The surface this binder covers on craniofacial development protein 2-like, from Mytilus, consists of a strand, a neighboring helix and the loops around them. The binder, a 63-residue miniprotein, lays its first strand alongside the target's strand and rests its helix against the target's helix.

Target sequence: MPKSLLRVGGWNFRTKYEVGKTAQIEKEMLNYNIDILGISECWWTGYGSVITTNGQKIVYSGRKDNIHREVVAIIMNKQASKALIEWKHIGERLITARFHSKYVKLTLIQSYAPTNEADIETKTDFYEKFRSVMEGVHTHDVALVNGDLNAKVGR

Starting binder: EEEEEDVSLSFSLLIFRKGGKPKIEVSPDFVNSPYYSSEQKEKLEKDLEEFVEFILELLEKRR

In silico complex, binder last:
Amino acid sequence: MPKSLLRVGGWNFRTKYEVGKTAQIEKEMLNYNIDILGISECWWTGYGSVITTNGQKIVYSGRKDNIHREVVAIIMNKQASKALIEWKHIGERLITARFHSKYVKLTLIQSYAPTNEADIETKTDFYEKFRSVMEGVHTHDVALVNGDLNAKVGR
Amino acid sequence: EEEEEDVSLSFSLLIFRKGGKPKIEVSPDFVNSPYYSSEQKEKLEKDLEEFVEFILELLEKRR
Repeated sequence: MPKSLLRVGGWNFRTKYEVGKTAQIEKEMLNYNIDILGISECWWTGYGSVITTNGQKIVYSGRKDNIHREVVAIIMNKQASKALIEWKHIGERLITARFHSKYVKLTLIQSYAPTNEADIETKTDFYEKFRSVMEGVHTHDVALVNGDLNAKVGR
Repeated sequence: EEEEEDVSLSFSLLIFRKGGKPKIEVSPDFVNSPYYSSEQKEKLEKDLEEFVEFILELLEKRR
């Protein structure tokens, strides 16, 4: 019987990268038995994948202009990495990954939606890309959408 | 705009099909500030509800 349970979490960083953040994230995943962690507002630029010293796989999608504010990522432990079917960098606010599981496949969509105060182009671009992603999810997948909403109360 | 508070709502939406119809289970989690006002929470909850309705409309069109 294949082992198919995957524990998924979400984490929003609001600060710039500091030395040791990757190790801190790995420690938290072990402490909470999390196999897959979706991250928003992390520190990478561009898009890519990396394998950490301890064998975690990280895929990320961010801005090209070296601004570390609008970045999404998915961190996978070794078990989740072996289950990974595909991943896609959609933009600085959207990344997807698809995984094997026991009875169905799982599509994780890590999102960082713009605020209502964002300009119309930013909002339109995000929701058009999100629509495209959802239209592409395989019909029989279980989908999991992680994300964050931020609000400023200005008066 | 004279006052800003940093409020966020993390969420997970579990999306599956039951009887051919899309279903969404919502798990909101207010993080980053212990001092949310009722107004801040209502705004974020409303935004999340709108997002969920948007997703449901997309999934119902596929079916």

All structures and binding effects here come from calculation rather than experiment. Each step makes mutations in the parent sequence, meaning the best binder so far.

## Step 1: Glu2 and Phe11

What happens with aspartate in place of Glu2 and asparagine in place of Phe11?

Result: Predicted affinity falls sharply, and no reliable binding pose emerges. Glu2 has no lasting contact, but Phe11 lies across target residues Asn146 to Leu149, so losing its ring is the likelier cause.

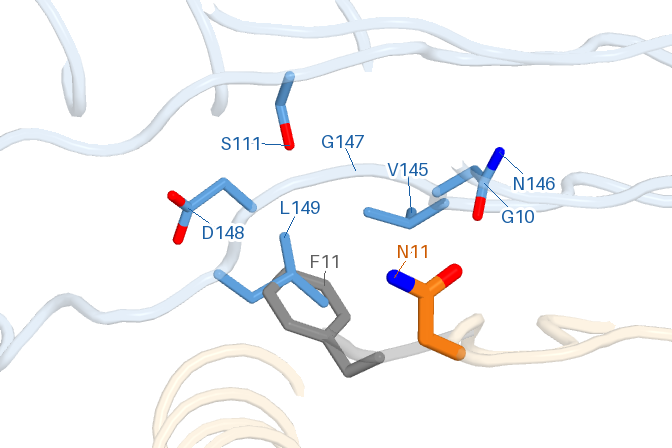
Asparagine in place of Phe11 near target Val145 to Leu149, with the old side chain gray, the new one orange and target residues blue. Dashes in these pictures mark polar contacts in a single prediction; the description keeps to bonds found in a majority of the models.

## Step 2: Leu9 and Ile15

How does the strand respond to asparagine in place of Leu9 and serine in place of Ile15?

Result: The variant badly underperforms in silico and cannot be placed with confidence. The original residues make backbone hydrogen bonds to target Leu149 and Ala143, respectively. Small polar replacements may support that strand pairing poorly.

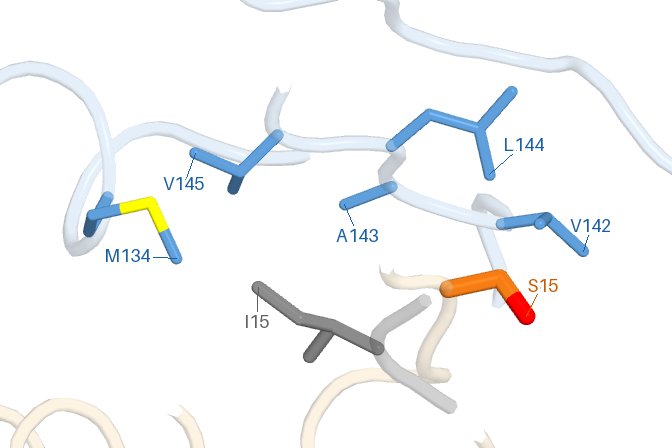
Serine in place of Ile15, beside target Met134 and Ala143.

## Step 3: Ile55 and Leu59

What about lysine in place of Ile55 and glycine in place of Leu59, both in the helix?

Result: This pair is predicted to be very harmful, leaving the pose uncertain. In the parent, Ile55 rests on target Phe130 and Leu59 grazes target Met134. Lysine may bring charge into a greasy patch, while glycine tends to loosen helices.

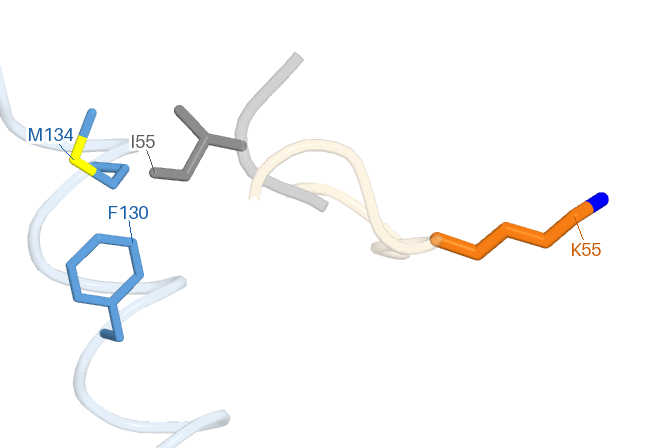
Lysine in place of Ile55, overlaid on the parent's pose near target Phe130 and Met134.

## Step 4: Leu9 and Ser12

What follows from histidine in place of Leu9 and aspartate in place of Ser12?

Result: The calculation strongly disfavors them and finds no convincing complex. Leu9 normally pairs with target Leu149, and Ser12 hydrogen-bonds to target Asn146. Either a polar ring or a new charge could upset this stretch.

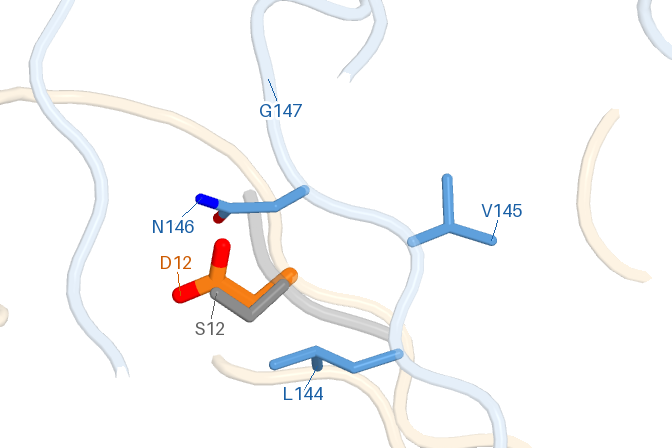
Aspartate in place of Ser12, alongside target Leu144 to Gly147.

## Step 5: Leu58 and Arg62

Do isoleucine in place of Leu58 and lysine in place of Arg62 make a difference?

Result: Predicted affinity rises, and this becomes the parent sequence. Ile58 keeps leucine's contacts with target Arg131 and Met134 and adds Glu135. Lys62 still leans on target Glu135 but also hydrogen-bonds to its backbone and that of Val137, plausibly because carbonyls at a helix end welcome positive charge. Elsewhere, binder Leu48 gains target Leu149, while binder Asp47 loses its bond to target Asn116. Neither mutation can be credited alone.

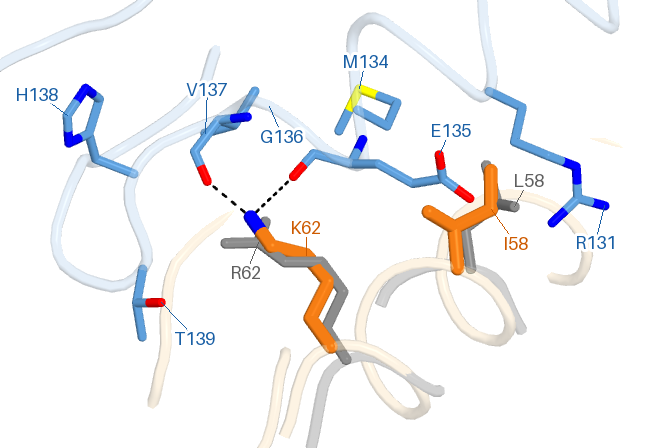
Isoleucine in place of Leu58 and lysine in place of Arg62, with target Arg131, Met134, Glu135 and Val137.

## Step 6: Lys43 and Phe51

How do arginine in place of Lys43 and histidine in place of Phe51 fare?

Result: They are expected to hurt. His51 hydrogen-bonds to target Tyr127 and trades packing against Phe130 for Leu149, while position 43 loses a faint contact with target Asn116. Binder Val7 also loses its backbone bond to target Ala151. The new hydrogen bond may not repay putting a polar ring in hydrophobic surroundings.

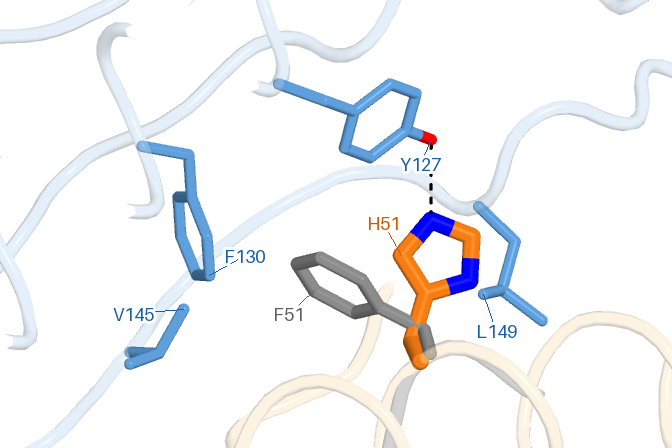
Histidine in place of Phe51, among target Tyr127, Phe130 and Leu149.

## Step 7: Ile15 and Leu44

What is the effect of tyrosine in place of Ile15 and arginine in place of Leu44?

Result: The design underperforms in silico. Tyr15 keeps the backbone bond to target Ala143 but stops packing against it, and Arg44 retains target Ala151 while giving up Leu149. Contacts elsewhere come and go; the aliphatic originals seem to fit better.

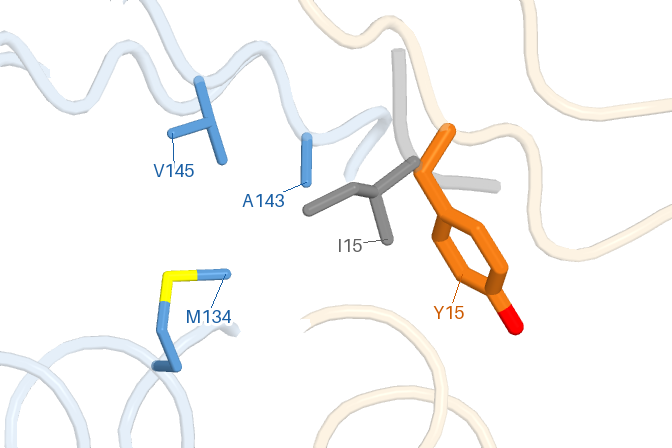
Tyrosine in place of Ile15, near target Met134, Ala143 and Val145.

## Step 8: Glu1 and Val7

Does anything change with aspartate in place of Glu1 and alanine in place of Val7?

Result: The pair is predicted to be harmless, with no real gain, so the parent stays. Position 1 remains free of the target, and Ala7 preserves the bond to target Ala151, which uses only backbone atoms.

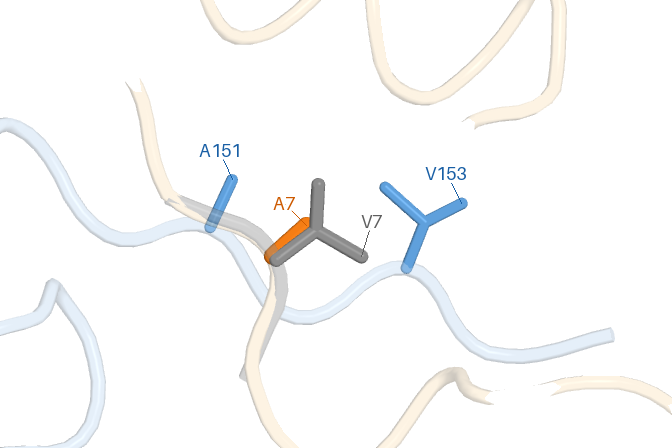
Alanine in place of Val7, beside target Ala151 and Val153.

## Step 9: Leu13 and Leu59

What comes of lysine in place of Leu13 and phenylalanine in place of Leu59?

Result: Predicted affinity drops steeply, with no trustworthy pose. Leu13 both pairs with and packs against target Val145, a hydrophobic setting that probably suits lysine poorly. Added bulk near target Met134, which Leu59 only brushes, could also matter.

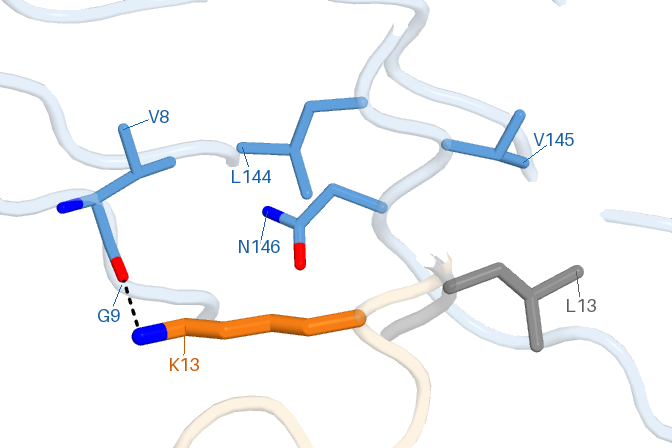
Lysine in place of Leu13, next to target Leu144 to Asn146.

## Step 10: Phe51 and Arg63

Where do isoleucine in place of Phe51 and aspartate in place of Arg63 lead?

Result: Predicted affinity holds about level, and neither is kept. Ile51 exchanges target Tyr127 and Phe130 for Leu149, which binder Leu48 releases, and Asp63 newly skims target Thr139. Read with step 6, this suggests hydrophobicity matters more than a ring at position 51.

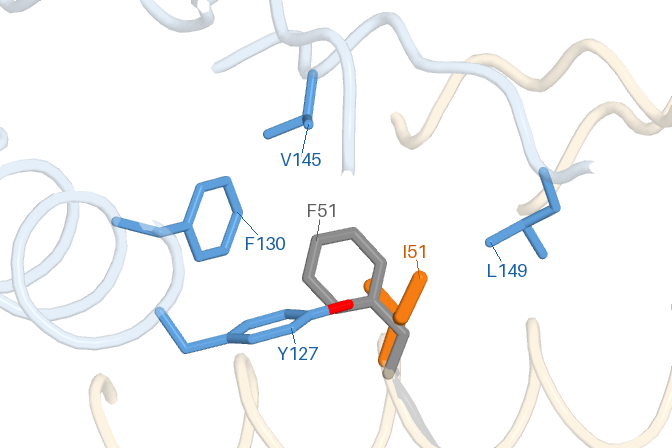
Isoleucine in place of Phe51, among target Tyr127, Phe130 and Leu149.

## Step 11: Phe11 and Arg63

How does the binder take aspartate in place of Phe11 and serine in place of Arg63?

Result: The combination is heavily disfavored by the calculation. Asp11 keeps its backbone bond to target Gly147 but packs only against Leu149. The binder shifts, finding new contacts around target Asn12 while losing hydrogen bonds to Asn146, Leu149 and Ala151. Position 63 has no stable partner either way, which points toward the missing ring.

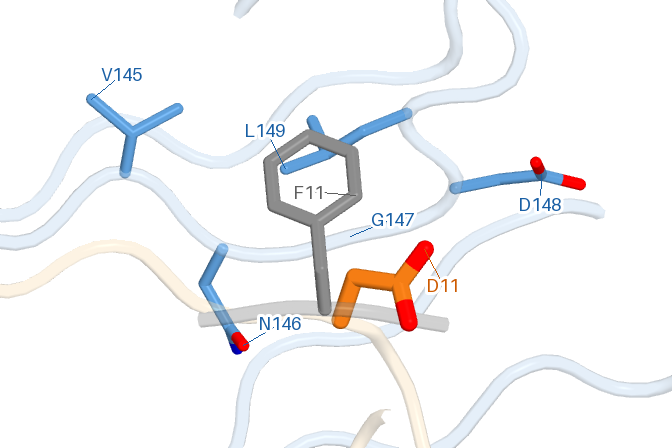
Aspartate in place of Phe11, along target Val145 to Leu149.

## Step 12: Glu3 and Arg63

Near the chain ends, what do asparagine in place of Glu3 and glutamine in place of Arg63 do?

Result: Together they are predicted to be harmful. Neither position holds the target before or after, so local contacts do not explain this. Farther away, some contacts form and others vanish, including binder Leu13's packing against target Val145.

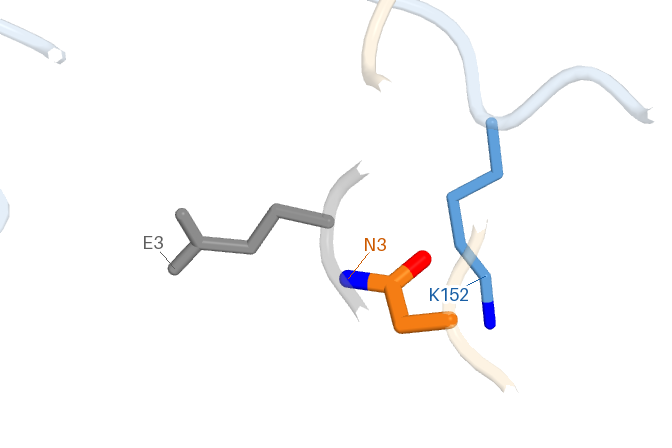
Asparagine in place of Glu3, with the parent overlaid on the new pose and target Lys152 drawn.

## Step 13: Ser8 and Phe11

What if the strand carries phenylalanine in place of Ser8 and glutamine in place of Phe11?

Result: Predicted affinity falls. Gln11 only grazes the stretch that phenylalanine covered, and position 8 leaves target Asn150. The pose moves, breaking backbone bonds to target Leu149 and Ala151. A ring at position 8 apparently cannot stand in for one at 11.

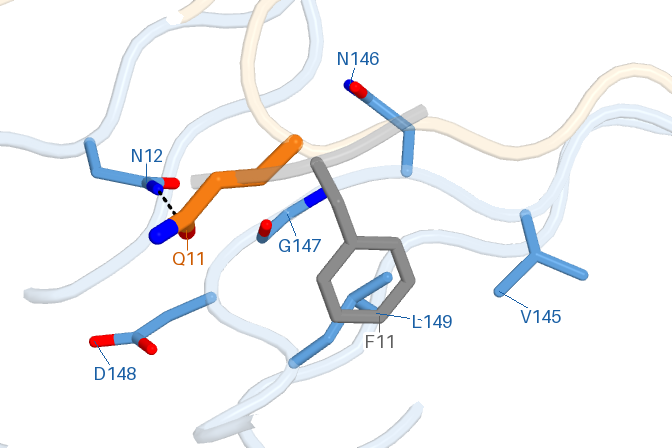
Glutamine in place of Phe11, with target Asn12 and Val145 to Leu149.

## Step 14: Leu13 and Leu48

How about glutamine in place of Leu13 and phenylalanine in place of Leu48?

Result: These are expected to hurt severely, and the binder has no dependable placement. The leucines sit against target Val145 and Leu149, respectively. Polarity at position 13 would echo step 9, though crowding at 48 is also possible.

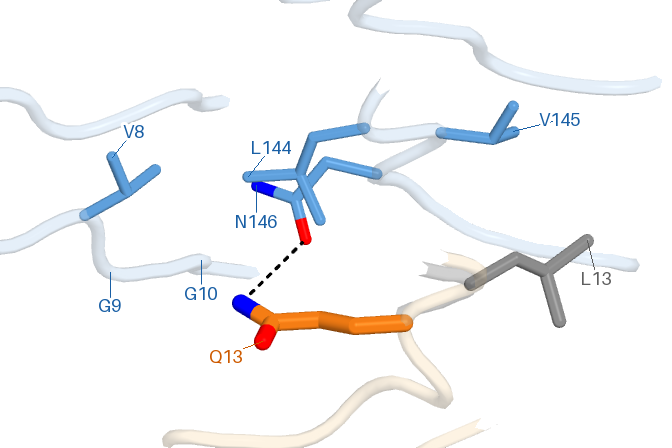
Glutamine in place of Leu13, near target Leu144 to Asn146.

## Step 15: Arg17 and Pro28

What do tyrosine in place of Arg17 and tyrosine in place of Pro28 bring?

Result: The variant outperforms its parent in silico, and both mutations carry forward. The contacts offer little explanation: Tyr17 only brushes target Thr139, where arginine packed and bonded to the backbone, and position 28 stays off the interface. Removing proline might steady the binder's second strand.

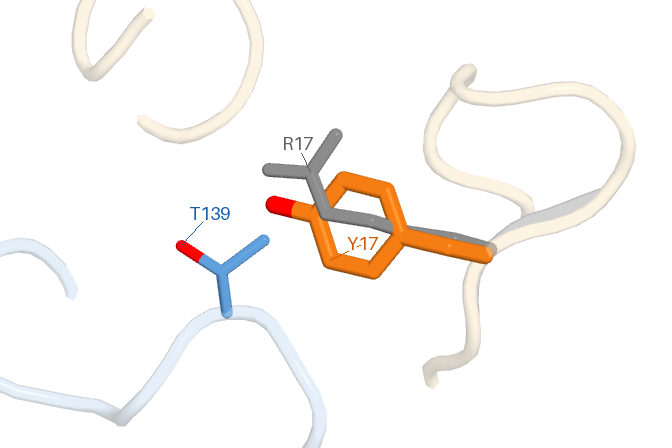
Tyrosine in place of Arg17, beside target Thr139.

## Step 16: Glu4 and Leu9

How does this parent respond to aspartate in place of Glu4 and tyrosine in place of Leu9?

Result: A large fall in predicted affinity follows. Tyr9 still pairs with target Leu149, and position 4 moves its light touch from target Lys152 to Arg14. However, binder Asp6 loses a salt bridge to target Lys152, and binder Phe11 loses target Val145. Tyrosine's bulk may disturb its neighbors.

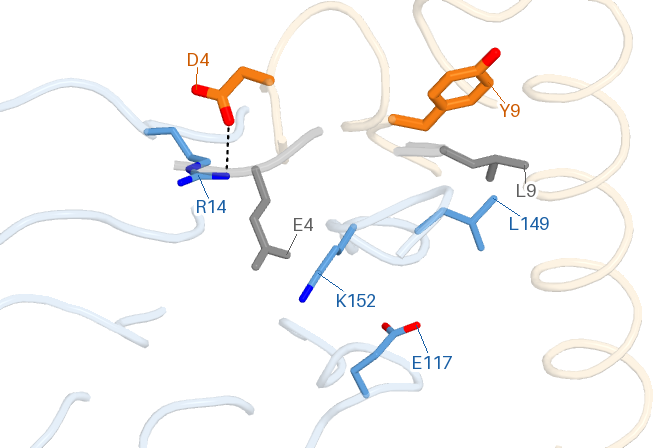
Tyrosine in place of Leu9 and aspartate in place of Glu4, with target Arg14, Leu149 and Lys152.

## Step 17: Glu1, Phe11 and Leu44

What happens with lysine in place of Glu1, lysine in place of Phe11 and tyrosine in place of Leu44?

Result: The trio is predicted to be highly harmful, yielding no credible pose. Glu1 lacks a stable partner, but Phe11 and Leu44 both press on target Leu149. Disrupting that hydrophobic cluster is a likely cause.

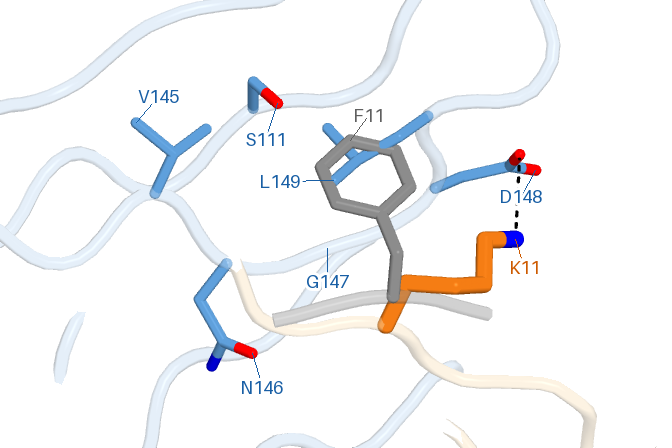
Lysine in place of Phe11, near target Ser111 and Val145 to Leu149.

## Step 18: Glu1, Val7 and Tyr36

How do aspartate in place of Glu1, alanine in place of Val7 and leucine in place of Tyr36 combine?

Result: The calculation favors them, and all three join the parent sequence. Asp1 stays free, and Ala7 keeps the backbone bond to target Ala151 but loses valine's packing against Val153. Leu36 gains a light touch on target Ala151, while binder Asp6 loses its salt bridge. The first two mutations were neutral in step 8, hinting that Leu36 matters, although the parent was different then.

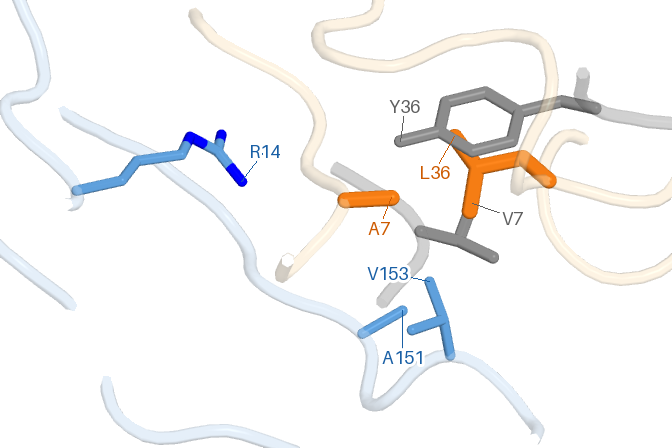
Alanine in place of Val7 and leucine in place of Tyr36, with target Arg14, Ala151 and Val153.

## Step 19: Asp1 and Lys62

What is the effect of valine in place of Asp1 and alanine in place of Lys62?

Result: This variant underperforms in silico. Position 1 is disengaged either way, while alanine gives up lysine's hydrogen bonds to the target backbone at Met134, Glu135 and Val137. That lost anchor probably accounts for the decline.

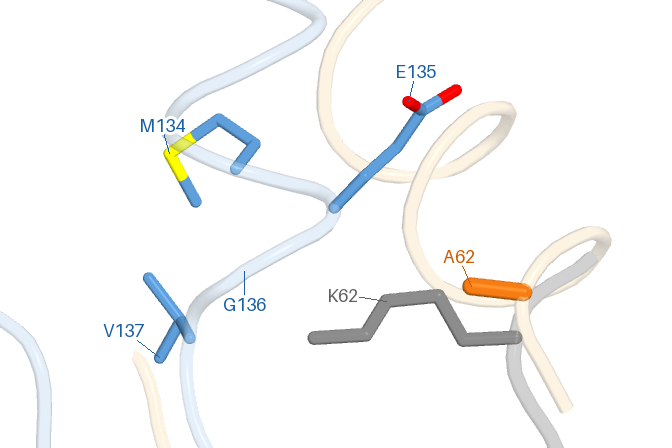
Alanine in place of Lys62, beside target Met134 to Val137.

## What this target wants

The best design comes from step 18 and far outperforms the starting binder in silico. It carries Asp1, Ala7, Tyr17, Tyr28, Leu36, Ile58 and Lys62.

Final binder: DEEEEDASLSFSLLIFYKGGKPKIEVSYDFVNSPYLSSEQKEKLEKDLEEFVEFILEILEKKR

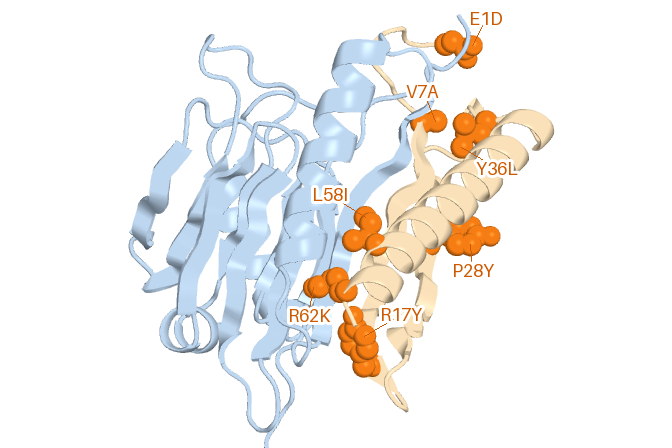
The final complex, with the target pale blue, the binder pale orange and side chains that differ from the start as orange spheres.

The predictions favor a binder strand whose positions 7, 9, 11, 13 and 15 pair through the backbone with target Ala151, Leu149, Gly147, Val145 and Ala143. Phe11 has the strongest support, since every variant with a polar or charged residue there fares worse. Leucine at 9 and 13 and isoleucine at 15 also appear preferred, though none was changed alone, while alanine suffices at 7. Between them, serines at 8, 10 and 12 hydrogen-bond to target Arg14, Asp148 and Asn146.

On the binder's helix, the favored designs keep hydrophobic side chains at 44, 51, 54, 55 and 58, covering target Leu149 and the helical face from Tyr127 to Met134. Position 51 seems to accept isoleucine as well as phenylalanine, and lysine at 62 reaches the backbone where the target's helix ends.

The predictions argue against polar or charged residues in these hydrophobic sites, bulky tyrosine at 9 or 15, and a side chain at 62 too short to reach the target.